# Refining a minibinder against ribosomal-protein-alanine N-acetyltransferase

The target is a bacterial ribosomal-protein-alanine N-acetyltransferase.

Target sequence: MSIIWPIRKKVTQNKKTALLKNGEILILRRMELDDLPTIVELEHLIFPDPWSEDNFRHEITQNQFCLALVAEWQGEIVGYVISWLLGDEIRIANIAVSPLYRRLGIGKILLNTILDEGWQHGGRRAFLEVRRSNLAAIALYQKYGFRKVGVRKKYYRNGEDAILMEKQLSPDSENS

Starting binder: DEEEERELIETLKYIAENFGPDDVLAFIRANGGVSDETFAEFIREALEWVDRNPDISREEEEAFYRELLRIQAELAR

Structure prediction before any mutation:
Amino acid sequence: MSIIWPIRKKVTQNKKTALLKNGEILILRRMELDDLPTIVELEHLIFPDPWSEDNFRHEITQNQFCLALVAEWQGEIVGYVISWLLGDEIRIANIAVSPLYRRLGIGKILLNTILDEGWQHGGRRAFLEVRRSNLAAIALYQKYGFRKVGVRKKYYRNGEDAILMEKQLSPDSENS
Amino acid sequence: DEEEERELIETLKYIAENFGPDDVLAFIRANGGVSDETFAEFIREALEWVDRNPDISREEEEAFYRELLRIQAELAR
């Protein structure tokens, strides 16, 4: 018998909601093909070495161990996250918040939501890479239980190092 | 048998390092499968190897992860 950890697609009526710092409702839902034009625009705005549209399309159509979420506020996509479940490890491959909607807690909500869902699919440890220069993101990740466990030299195309960070997951208390 | 499991994991690592995902899959099928625990340990050790590699680029790491994901997907069918 096999207990291989396939991520199952969820119907959009299983949307989650969260409260932004300004009191408004954020919707978390699965990334869909129709989202990709907007996602690619955000990706190019946010990252100097963006994923291609084909990368996103491959992940949401071909990778059954991909969990891909978007965050919506008032009908607009304001952030997204992609993770991979490899064995019992959740590898966060891409996480982004629109620069227009920073400081509302969207990054925290995306992170917590993807980790909670990964846990439900058998994830027990989470890993991410973050640019060494992104002190705000490093501080955020440390606040939510990640710790530095390594360095990737010249990991990014511009030659910047990445900090590898790890979090041990637990049910309910530290992920929410 | 714990010694057999360790030998399987070492064999899987050797094949992954020197051949490709189709060869890993072919070996697993010829072996009559592997337990979920053995496979999870193989994945854990492969990921630890990547984590200890300070000179891996984002593109190389993503390619490696995609190979592991493909093996995982084939075994989940």

All structures and binding outcomes here are computed, not measured.

## Trial 1: Leu47Phe + Arg58Leu + Glu59Phe

Problem: Binder Leu47 lies against target Leu86, Glu89 and Arg91. Binder Arg58 and Glu59 form salt bridges with target Asp49 and Arg157, respectively. What happens when all three carry greasy replacements?

Solution: The variant scores far below the starting design and has no reliable placement. Losing the charge pairs may contribute.

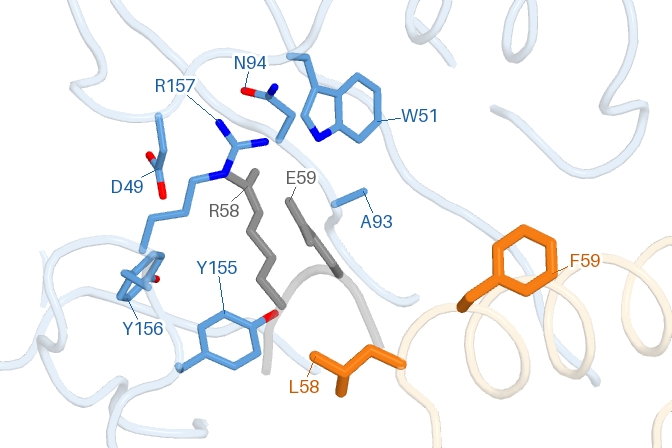
Arg58Leu and Glu59Phe overlaid on the earlier pose near target Asp49 and Arg157, with old side chains gray, new ones orange and target residues blue. Each close-up shows one of several predicted models, with close polar atoms joined by dashes; the text follows the consensus of the predictions, so the two can differ.

## Trial 2: Asp36Tyr + Glu59Met + Glu62Asn

Problem: Binder Asp36 hydrogen-bonds to the backbone of target Ile3, Glu59 pairs with target Arg157, and Glu62 hydrogen-bonds to target Trp51. How do neutral side chains fare here?

Solution: Computed binding drops sharply, and the pose becomes uncertain. Glu59 is again missing, but cannot be singled out.

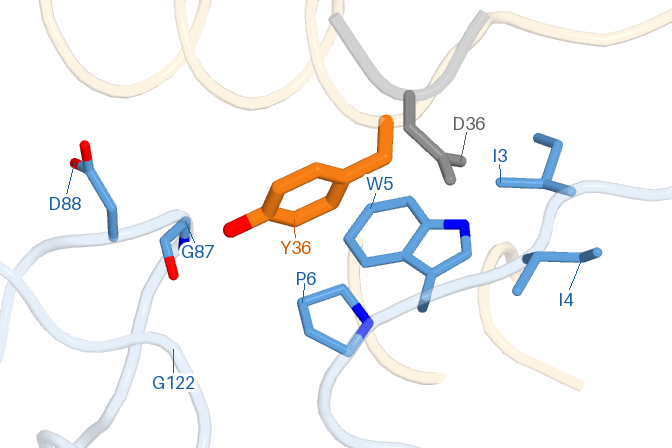
Asp36Tyr beside target Ile3, Ile4 and Trp5.

## Trial 3: Ile43Phe + Glu62Arg + Leu69Gly + Gln72Met

Problem: Binder Ile43, Glu62 and Leu69 together cover target Phe65, Trp84 and Leu86, while Gln72 hydrogen-bonds to the target backbone at Leu85 and Gly87. What does reshaping this patch do?

Solution: The result is far inferior by the score, with no dependable pose. Glycine removes a hydrophobic side chain and tends to loosen helices, while methionine cannot reproduce glutamine's hydrogen bonding.

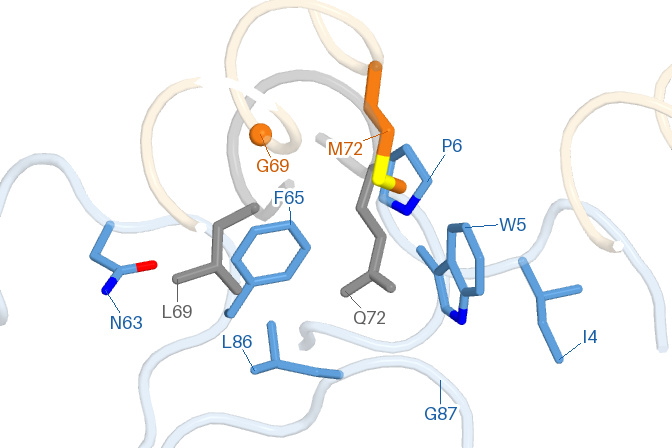
Gln72Met and Leu69Gly near target Phe65, Leu86 and Gly87.

## Trial 4: Ala40Gly

Problem: Binder Ala40, in the third helix, has no steady target contact. Does its methyl group matter?

Solution: The variant scores above the start and becomes the best design so far. Gly40 only grazes target Ile3, and binder Arg44 loses its salt bridge to target Asp88, so the contacts do not explain the gain.

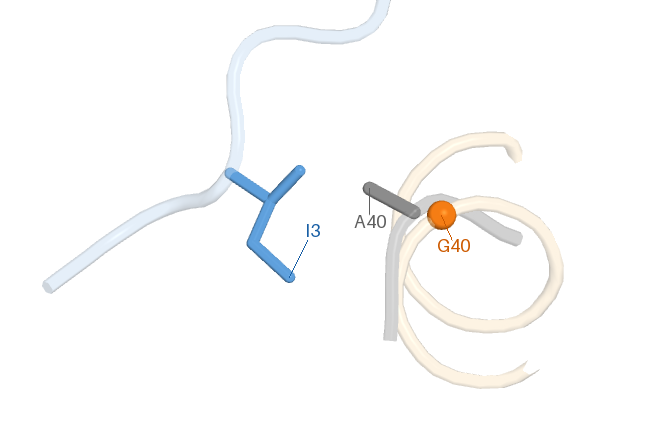
Ala40Gly beside target Ile3.

## Trial 5: Ala76Leu

Problem: Binder Ala76, near the end of the fourth helix, just brushes target Phe65. What does a longer side chain do?

Solution: Computed binding is essentially unchanged, and the replacement is set aside. Leucine rests against Phe65, but that contact apparently adds little.

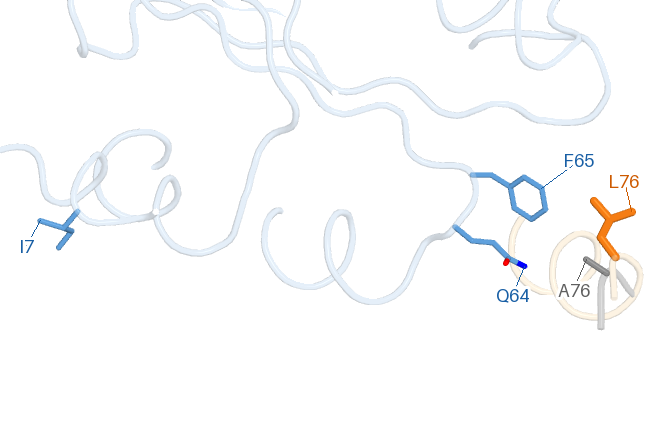
Ala76Leu near target Gln64 and Phe65.

## Trial 6: Asp36Ile + Val50Lys + Arg66Pro

Problem: Binder Asp36 now lacks steady contacts, and Val50's backbone hydrogen-bonds to target Arg152. Binder Arg66 pairs with target Glu59 and leans on target Trp84. How does the complex respond?

Solution: It scores far below the best design so far and cannot be placed reliably. Proline probably disrupts the fourth helix, besides removing a salt bridge.

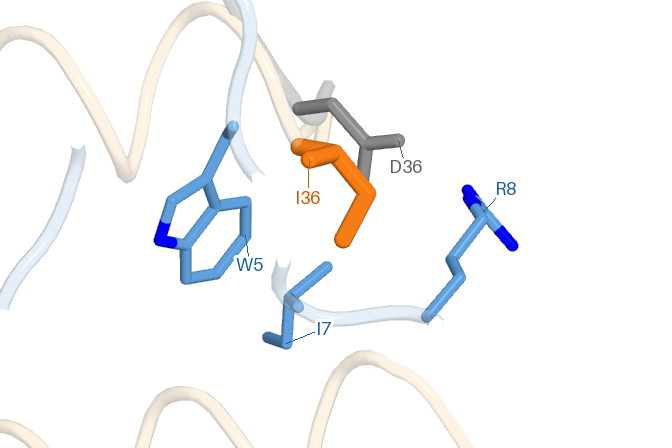
Asp36Ile overlaid on the earlier pose near target Trp5, Ile7 and Arg8.

## Trial 7: Asp55Pro + Arg58His + Tyr65Met + Leu69Met

Problem: Binder Asp55 skims target Lys153, and Arg58 pairs with target Asp49. Binder Tyr65 and Leu69 cover target Trp84 and Leu86, with Tyr65 also hydrogen-bonding to target Arg91. What follows from changing all four?

Solution: The variant is predicted to bind much more weakly. Both methionines keep their hydrophobic contacts, but His58 loses Asp49 and Met65 loses the hydrogen bond. Backbone bonds to target Arg152 and Lys153 also vanish, perhaps because proline reshapes the binder's loop.

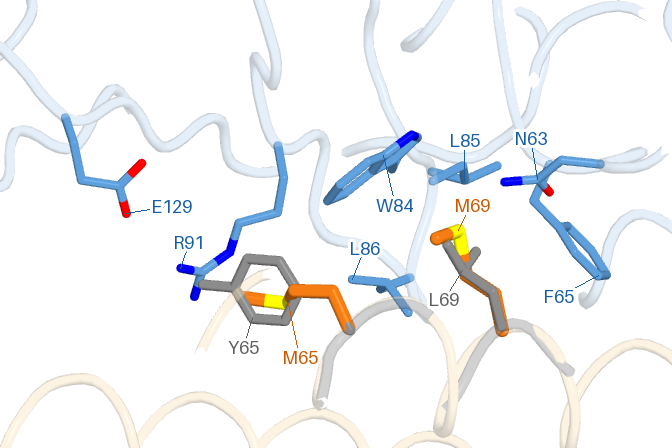
Leu69Met and Tyr65Met near target Trp84, Leu86 and Arg91.

## Trial 8: Arg66Tyr

Problem: Binder Arg66 touches target Trp84 and forms a salt bridge with target Glu59. How does an aromatic ring compare?

Solution: Computed binding goes down. Tyrosine keeps Trp84 and adds target His58, but offers Glu59 only a neutral hydrogen bond, and binder Glu62 loses target Trp51. A positive charge seems to suit this spot better.

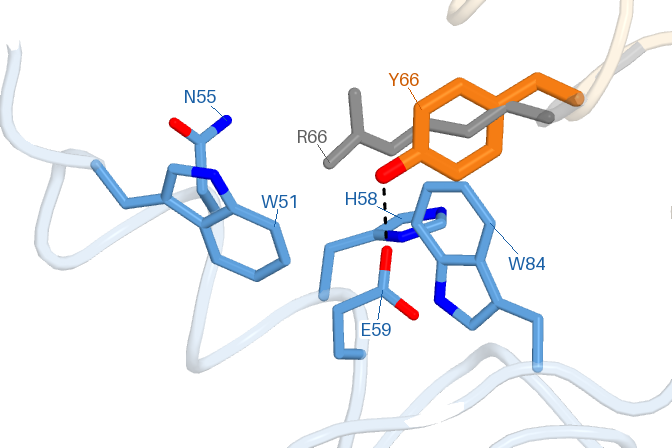
Arg66Tyr among target His58, Glu59 and Trp84.

## Trial 9: Phe39Tyr

Problem: Binder Phe39 makes no lasting contact with the target. What does an added hydroxyl do?

Solution: The variant is inferior by the score. Tyr39 makes no lasting contact either, so the interface offers no explanation.

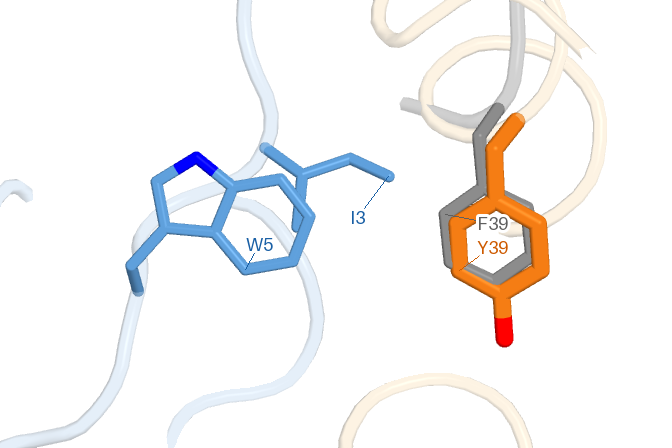
Phe39Tyr near target Ile3 and Trp5.

## Trial 10: Phe39Asn

Problem: What if binder Phe39, still free of steady target contacts, becomes small and polar?

Solution: The score stays about level, and phenylalanine remains. Asn39 grazes target Ile4 while a few contacts shift elsewhere. The ring appears dispensable in the model.

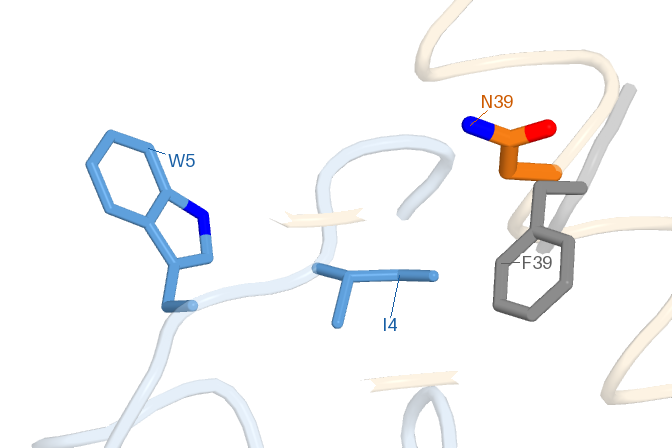
Phe39Asn near target Ile4 and Trp5.

## Trial 11: Asp36Tyr + Ile43His + Gln72Met + Ala76Leu

Problem: Binder Asp36 has no steady partner, Ile43 meets target Leu86, Gln72 bonds to the neighboring target backbone, and Ala76 brushes target Phe65. How do these replacements combine?

Solution: Computed binding falls steeply, leaving no trustworthy pose. Ala76Leu was neutral alone, so suspicion falls on the others, particularly polar histidine beside Leu86 and the loss of glutamine's amide.

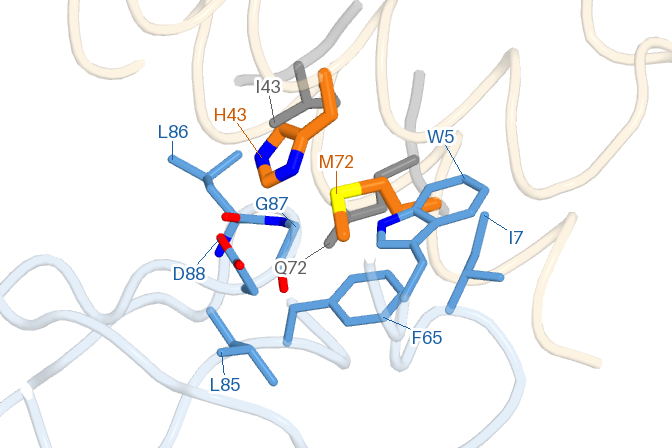
Gln72Met and Ile43His overlaid on the earlier pose near target Leu85, Leu86 and Gly87.

## Trial 12: Arg58Lys + Glu62Asn + Tyr65Lys

Problem: Binder Arg58 pairs with target Asp49, Glu62 touches target Trp51 and Trp84, and Tyr65 lies across target Trp84, Leu86 and Arg91. What does rearranging the charges do?

Solution: The trio is predicted to stabilize the complex and joins Gly40 in the best design so far. Lys58 loses Asp49 and Asn62 loses Trp51. Lys65, however, keeps tyrosine's packing partners and forms a salt bridge with target Glu129. That may outweigh repulsion from nearby Arg91, though no replacement is isolated.

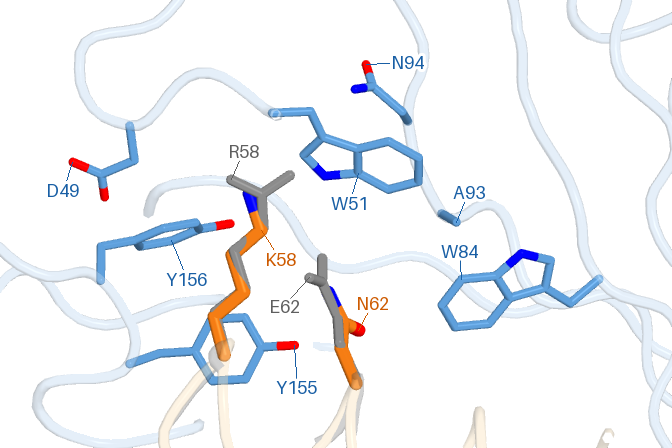
Arg58Lys and Glu62Asn near target Asp49, Trp51 and Trp84.

## Trial 13: Pro54Ala + Ser57Tyr + Leu69Ala

Problem: Binder Pro54 shares a backbone hydrogen bond with target Lys153, Ser57 skims target Tyr155, and Leu69 sits against target Phe65, Trp84 and Leu86. What comes of resizing them?

Solution: This variant scores far below the best design so far, with its placement unresolved. Alanine probably underfills the hydrophobic patch, and the loop changes may add to the cost.

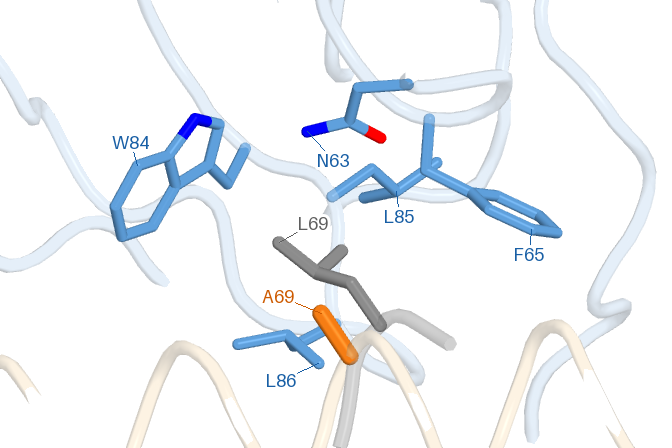
Leu69Ala overlaid on the earlier pose near target Phe65, Trp84 and Leu86.

## Trial 14: Ile56Val + Lys58Arg + Glu61Thr + Ala76Leu

Problem: Binder Ile56 touches target Arg152, Lys58 lies along target Tyr155 and Tyr156, and Ala76 now meets target Pro6. Binder Glu61 pairs with Arg152 but sits near target Glu129. How does this set fare?

Solution: It is predicted to bind more tightly, and all four replacements are kept. Arg58 regains target Asp49, and Leu76 reaches target Phe65. Thr61 and the Val56 backbone hydrogen-bond to Arg152. Removing Glu61's charge may ease repulsion from Glu129, although binder Asp51 now lies near that acid. The credit cannot be divided.

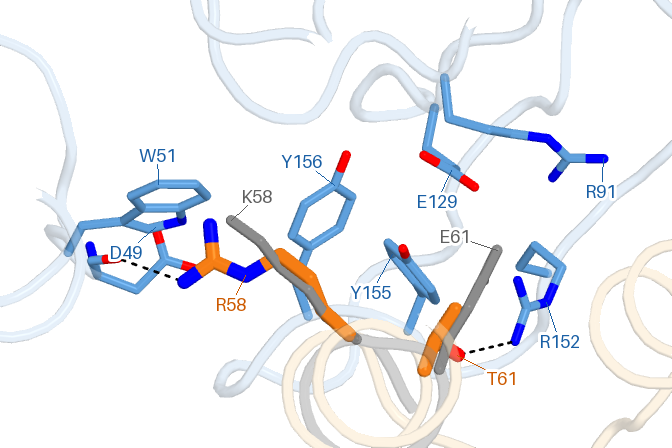
Lys58Arg and Glu61Thr near target Asp49, Glu129 and Arg152.

## Trial 15: Ile43Met + Asp51Leu + Arg66Phe + Leu69Val

Problem: Binder Ile43 and Leu69 contact target Leu86, while Asp51 and Arg66 pair with target Arg91 and Glu59, respectively. What if all four positions are hydrophobic?

Solution: The design is far inferior by the score and finds no convincing pose. Nonpolar side chains cannot form those salt bridges, a plausible part of the loss.

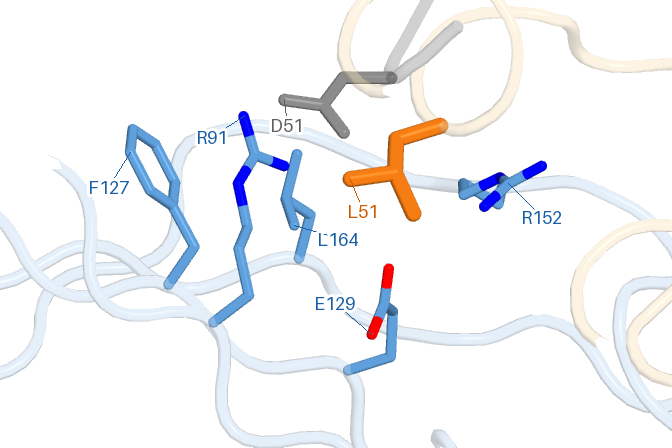
Asp51Leu near target Arg91, Glu129 and Arg152.

## Trial 16: Ser57Thr

Problem: Binder Ser57, in the loop, lightly touches target Tyr155. Does an extra methyl group register?

Solution: Computed binding hardly moves, so serine stays. Threonine only brushes target Lys154 and Tyr155, probably too lightly to matter.

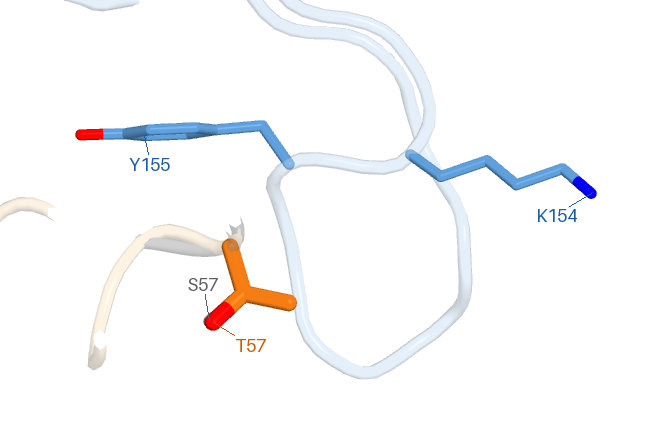
Ser57Thr beside target Lys154 and Tyr155.

## Trial 17: Asp1Gly + Arg58Lys + Leu69Ala

Problem: Binder Asp1 has no steady contact, Arg58 grips target Asp49 by side chain and backbone, and Leu69 covers target Phe65, Trp84 and Leu86. What do smaller residues do?

Solution: They are predicted to destabilize the complex and are dropped. Lys58 keeps the salt bridge but loses the bond to Asp49's backbone. Ala69 loses Trp84 and scarcely reaches the others. Since Lys58 featured in an earlier gain, Leu69Ala is the likelier cause.

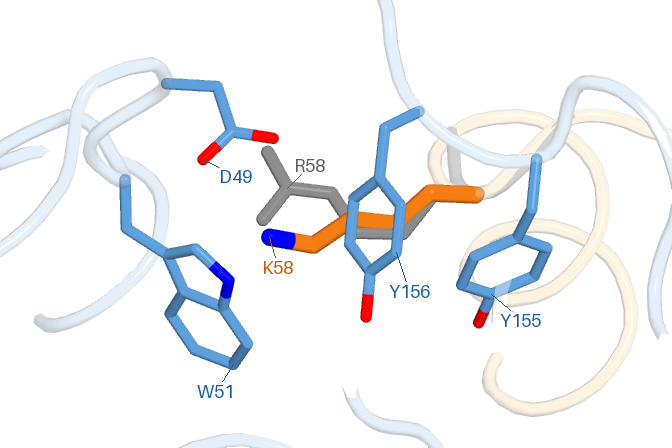
Arg58Lys near target Asp49, Tyr155 and Tyr156.

## What this target wants from a binder

The best design overall comes from trial 14 and scores far above the start, with a confidently modelled interface. It carries Ala40Gly + Ile56Val + Glu61Thr + Glu62Asn + Tyr65Lys + Ala76Leu.

Final binder: DEEEERELIETLKYIAENFGPDDVLAFIRANGGVSDETFGEFIREALEWVDRNPDVSREETNAFKRELLRIQAELLR

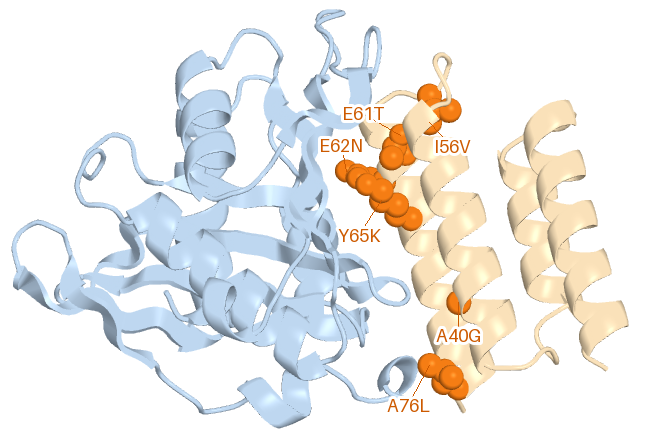
The final complex, with the target pale blue, the binder pale orange and changed side chains as orange spheres.

The predictions favor hydrophobic binder residues at Ile43, Leu47 and Leu69, covering target Leu86 and its neighbors. Beside them, binder Gln72 offers an amide to the target backbone.

Around that patch, they favor complementary charges: binder Asp51 with target Arg91, Arg58 with target Asp49, Glu59 with target Arg157, Lys65 with target Glu129, and Arg66 with target Glu59. Small polar residues suit binder positions 61 and 62, while the binder backbone bonds to target Arg152 and Tyr155.

They disfavor shrinking binder Leu69, exchanging salt bridges for nonpolar or aromatic side chains, and placing proline in the fourth helix. Most of this evidence comes from combined replacements, so the individual preferences remain inferences.